Antibody changes against a quercetin dioxygenase-like cupin

A histidine sits on a loop of the target, a quercetin dioxygenase-like cupin family protein from Roseateles, beside strands bearing methionine, leucine and isoleucine. Its ring can both form hydrogen bonds and lie against another side chain. The binder facing this site is an antibody Fv.

Target sequence: MALTHAKHGQLIDLAPLADGSTDSPSTSLIKTEQLQLIHMVLHAGQRMPQHKVAGELVLQCLAGRVRLQMPGTEQPLAAGQLTVLRAGEPHAVLAEQDSCVLLTLLLPAH

Starting design: VH: QVQLVQSGAEVKKPGSSVKVSCKASGGTFEPLIISWVRQAPGQGLEYLGYIAVIYSAPRYNQKFKGRVTITADKSTSTAYMELSSLRSEDTAVYYCARDNSGKDPHVSLAYWGQGTMVTVSS VL: DVVMTQSPLSLPVTLGQPASISCRSSQSLLDYFDNNILYWFQQRPGQSPRRLIYKASNRASGVPDRFSGSGSGTDFTLKISRVEAEDVGVYYCMQSLHFPPTFGQGTKLEIK

All structures and outcomes here come from computation, and none has been checked by experiment. H: and L: mark the binder's heavy and light chains, and residues without a prefix belong to the target. Numbering runs sequentially along each chain and follows no antibody scheme. Each mutant is made from, and compared with, the working design, meaning the best so far.

1. H:Y55 in CDR-H2 rests against G45, L94 and E96. What does H:Y55R do? Prediction: Predicted affinity falls sharply, and the starting design stays. The mutant cannot be placed reliably on the target. Arginine might seem a good partner for E96, but this patch probably prefers a broad aromatic ring.

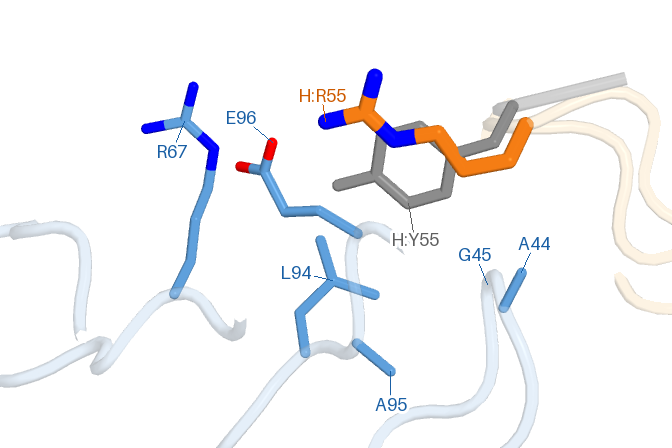
H:Y55R is shown near G45, L94 and E96, with the old side chain gray, the new one orange and target residues blue. Dashes in these pictures mark polar contacts in a single prediction; the text counts only contacts that most of the models share.

2. H:A52, also in CDR-H2, just grazes A44 and G45. How does H:A52S fare? Prediction: The change is computed to be unfavorable and is dropped. No dependable binding geometry emerges. The added hydroxyl may have to shed water without finding a hydrogen-bond partner.

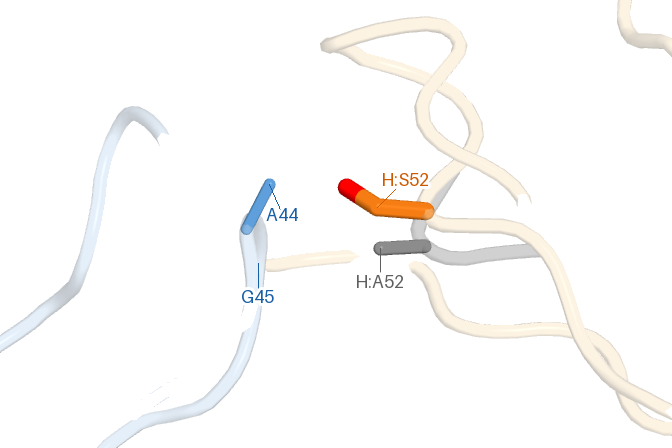
H:A52S is shown beside A44 and G45.

3. H:R59 in CDR-H2 lies against H43, the target's loop histidine, and hydrogen bonds to it. What follows from H:R59S? Prediction: This is expected to reduce affinity greatly, so arginine stays. The mutant's placement is uncertain, but serine is presumably too short to replace either interaction.

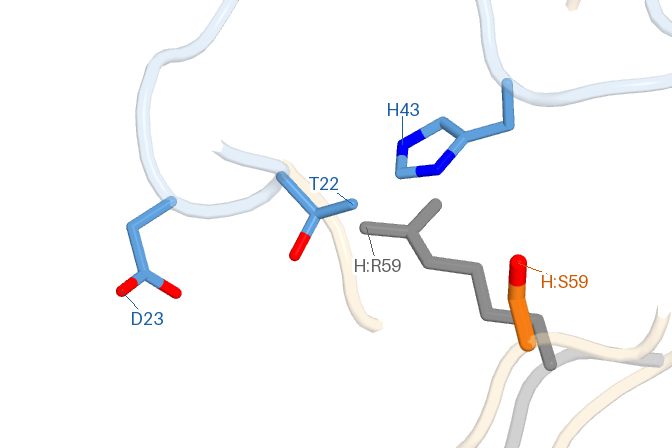
H:R59S appears with T22, D23 and H43.

4. What if H:R59G removes the side chain that meets H43 altogether? Prediction: Predicted affinity decreases steeply, and the change is discarded. The modelled complex is unreliable here too. Glycine has nothing to reach the histidine with, and may also loosen the binder's backbone.

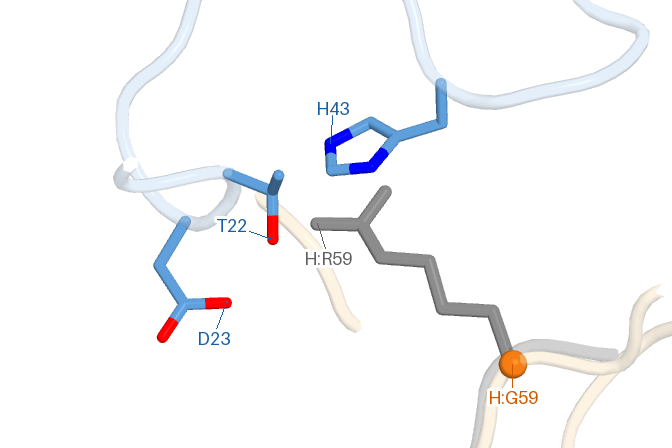
H:R59G is laid onto the earlier design's pose, near T22, D23 and H43.

5. How does H:A52W fare, putting a large ring where alanine brushes A44 and G45? Prediction: It is computed to be strongly unfavorable, and alanine remains. There is no trustworthy structure to inspect, though crowding is a likely cause. Taken with serine, this suggests a position suited to something both small and nonpolar.

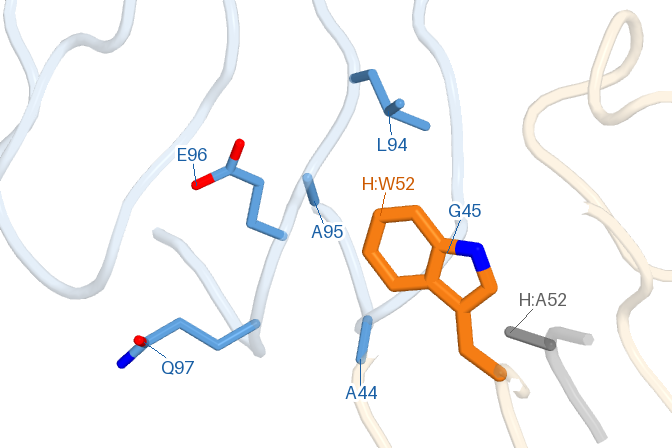
H:A52W is shown with A44, G45, L94 and E96.

6. L:Y32 in CDR-L1 covers S26, I38 and M40. What is the effect of L:Y32N? Prediction: Predicted affinity falls, leaving the working design unchanged. The new contacts cannot be assigned with confidence. A polar amide is plausibly a poor match for the hydrophobic I38 and M40.

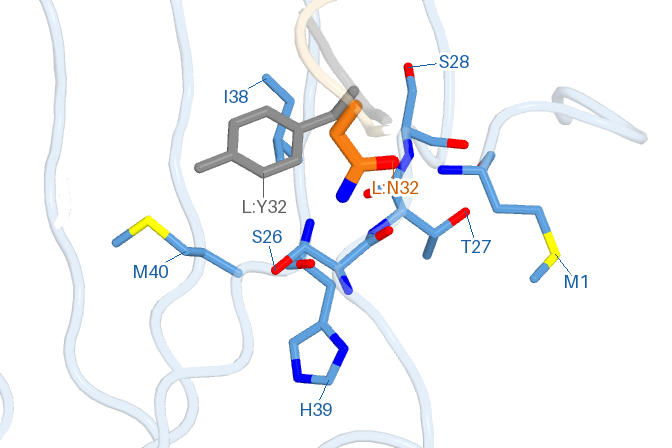
L:Y32N is overlaid on the earlier design's pose, beside S26, I38 and M40.

7. H:P105 in CDR-H3 touches P49 and makes a backbone hydrogen bond to Q46. What happens with H:P105M? Prediction: Predicted affinity rises greatly, and this mutant becomes the working design. Methionine keeps the backbone bond and trades P49 for L42 and M48, while H:A57 gains contact with A44. The long, flexible side chain probably fills hydrophobic space that proline cannot reach.

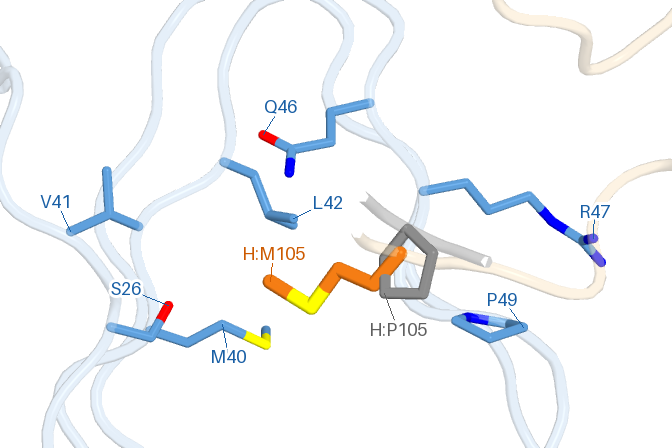
H:P105M is shown among M40, L42, Q46 and P49.

8. H:M105 now lies against L42 and M48 and bonds to Q46. What does H:M105A do? Prediction: The change is expected to reduce affinity, so methionine is retained. Alanine preserves the backbone hydrogen bond but loses both hydrophobic contacts, which supports the idea that methionine's side chain supplies its advantage.

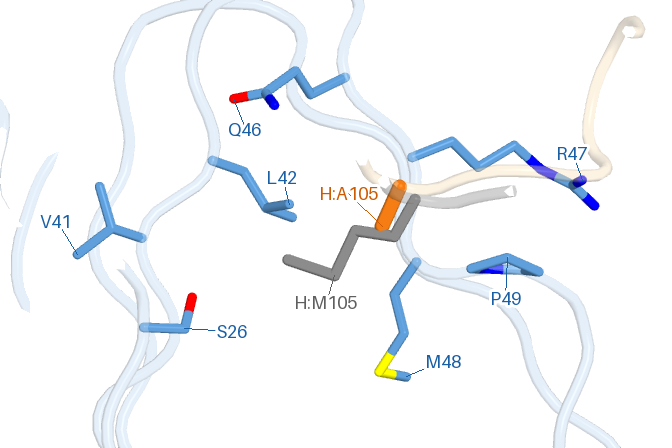
H:M105A appears with L42, Q46 and M48.

9. In the working design, H:R59 forms a salt bridge with D23 as well as engaging H43. How does H:R59N compare? Prediction: It is computed to be highly unfavorable and is not kept. The binder adopts a different pose, with asparagine only skimming K52. Hydrogen-bonding ability alone seems no substitute for arginine's reach and charge.

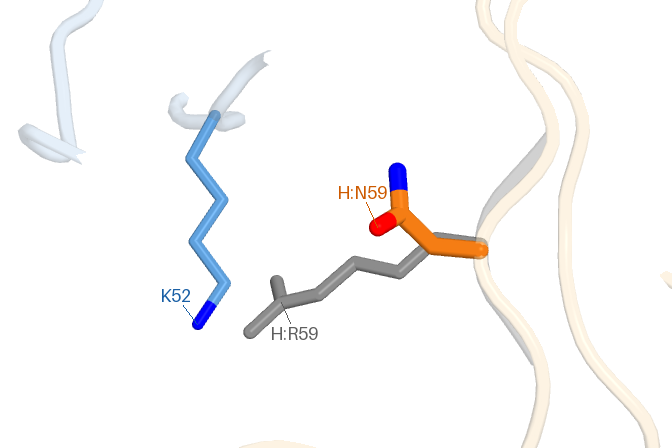
H:R59N is shown near K52, with the old binder laid onto the new pose.

10. L:H98 in CDR-L3 makes only glancing contact with P25. What comes of L:H98F? Prediction: Predicted affinity increases, and the change joins H:P105M in the working design. Phenylalanine settles against P25. Aromatic faces often pair well with proline rings, and the less polar phenyl group likely suits this one better than histidine does.

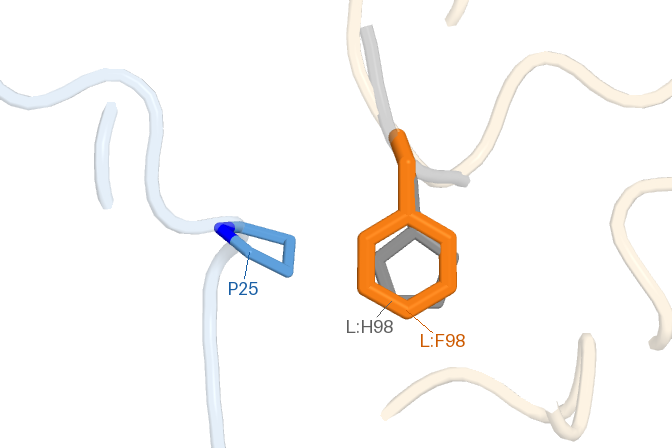
L:H98F is shown next to P25.

11. H:E30 in CDR-H1 has no consistent contact with the target. What does H:E30Y do? Prediction: Predicted affinity is about the same, and glutamate stays. Tyrosine finds no steady partner either, which probably explains why so different a side chain matters so little.

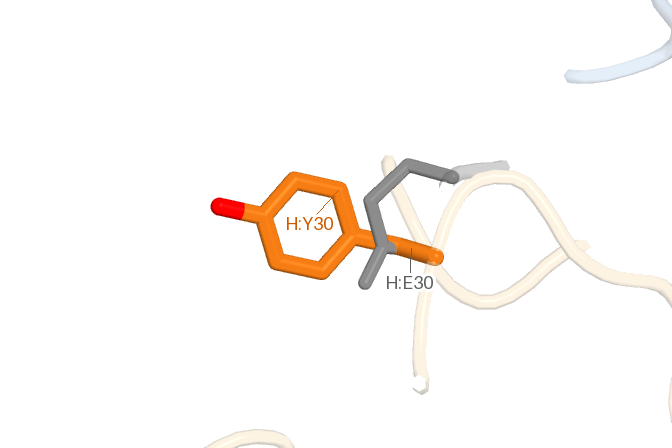
H:E30Y is shown with no target residue close enough to draw.

12. L:Y32 touches S26 and I38 in the working design. What is the effect of L:Y32P? Prediction: This is expected to enhance affinity and is carried forward. Proline keeps both contacts and adds T27 and S28. Elsewhere, H:M105 reaches M40 and L:F33 reaches L103. A compact ring may let the surfaces draw closer while supplying the nonpolar contact that asparagine lacks.

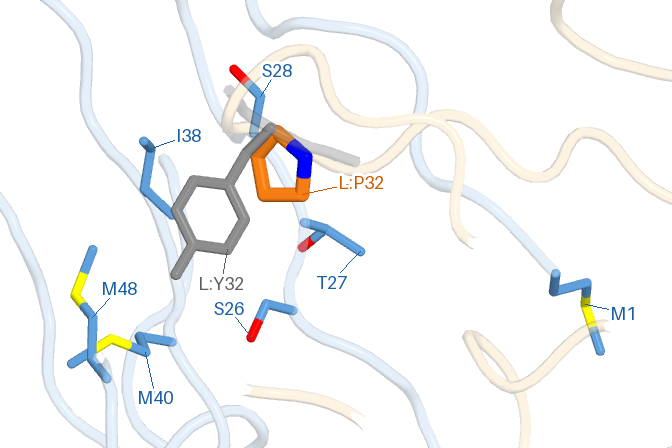
L:Y32P appears with S26, T27, S28 and I38.

13. H:P31 in CDR-H1 sits against R47 and L94. How does H:P31D fare? Prediction: The change is computed to be roughly neutral and is not adopted. Aspartate forms a salt bridge with R47 but leaves L94, while H:I54 picks up L94 and H:A57 meets A44. The gains may only offset lost packing and the cost of stripping water from the charges.

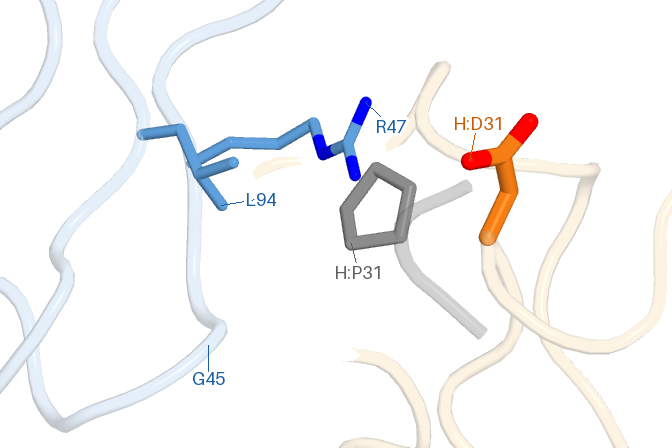
H:P31D is shown with G45, R47 and L94.

14. H:G102 in CDR-H3 lightly brushes R47 and P49. What follows from H:G102R? Prediction: Predicted affinity holds roughly steady, so glycine remains. Arginine makes the same marginal contacts, and H:A57 gains contact with A44. The long side chain may simply extend into solvent.

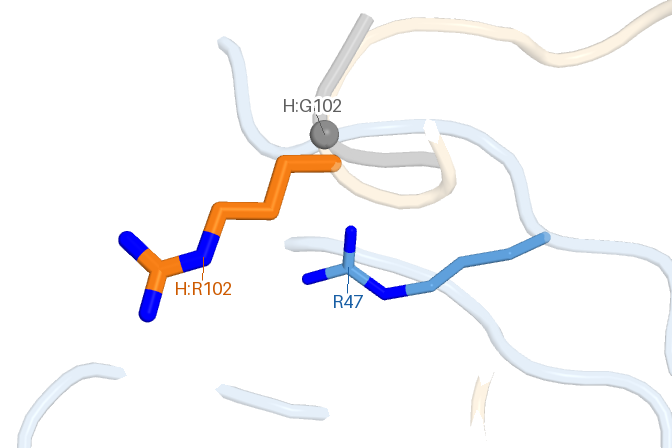
H:G102R is shown near R47.

15. H:S101 in CDR-H3 is just within reach of R47. What happens with H:S101D? Prediction: Affinity is expected to stay much the same, and serine is retained. Despite its opposite charge, aspartate forms no lasting contact with R47 or any other target residue, although H:P31 now meets G45. The position appears peripheral.

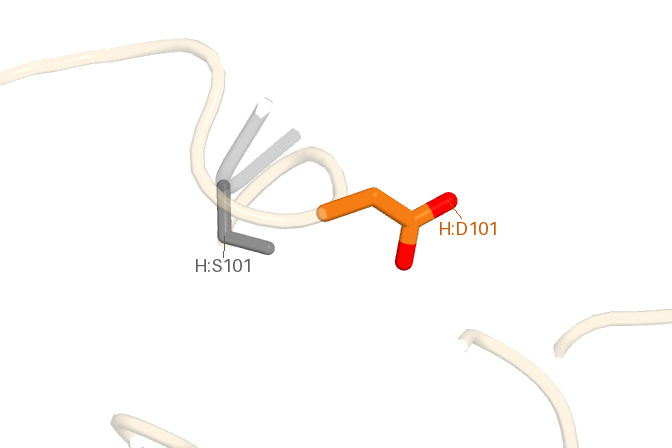
H:S101D appears without target residues, as none is near enough to draw.

16. L:F33 in CDR-L1 nestles against I38, M48 and L103. What does L:F33Y do? Prediction: Predicted affinity decreases sharply, and phenylalanine stays. Tyrosine touches the same residues, so the contacts do not explain the loss. One possibility is that its hydroxyl is buried among hydrophobic side chains without a partner.

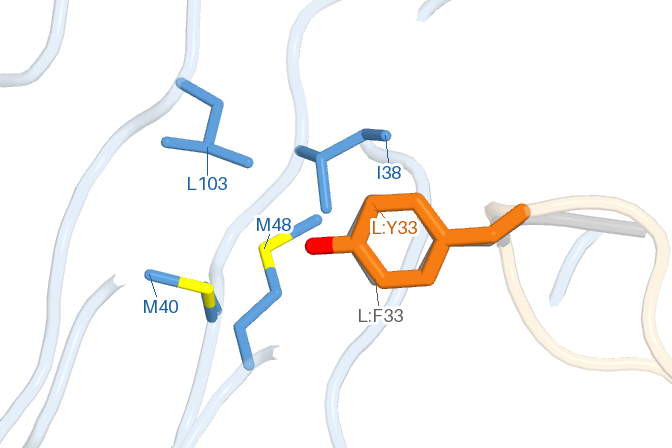
L:F33Y is shown among I38, M40, M48 and L103.

The best design overall is H:P105M + L:H98F + L:Y32P. Its predicted affinity is far above that of the starting design, and its interface is modelled with confidence.

Final design: VH: QVQLVQSGAEVKKPGSSVKVSCKASGGTFEPLIISWVRQAPGQGLEYLGYIAVIYSAPRYNQKFKGRVTITADKSTSTAYMELSSLRSEDTAVYYCARDNSGKDMHVSLAYWGQGTMVTVSS VL: DVVMTQSPLSLPVTLGQPASISCRSSQSLLDPFDNNILYWFQQRPGQSPRRLIYKASNRASGVPDRFSGSGSGTDFTLKISRVEAEDVGVYYCMQSLFFPPTFGQGTKLEIK

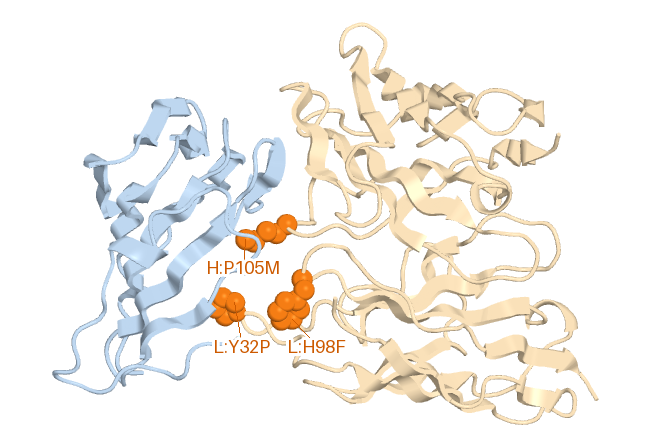
The whole final complex is shown with the target pale blue, the binder pale orange and the side chains that differ from the start as orange spheres.

The predictions favor a binder that covers the target's strands with well-fitted nonpolar side chains. That means methionine at H:105 for M40, L42 and M48, phenylalanine at L:33 for I38, M48 and L103, and compact proline at L:32 for S26 through S28 and I38. Nearby, phenylalanine at L:98 joins L:L97 against P25. Around the histidine loop, they favor arginine at H:59 to engage H43 and D23, tyrosine at H:55 over G45, L94 and E96, and small alanine at H:52 against G45.

They argue against shortening H:R59 or H:M105, placing arginine at H:55, adding bulk or polarity at H:52, and introducing an amide at L:32 or a hydroxyl at L:33. New charges near R47 bring no clear predicted benefit, even when a salt bridge forms.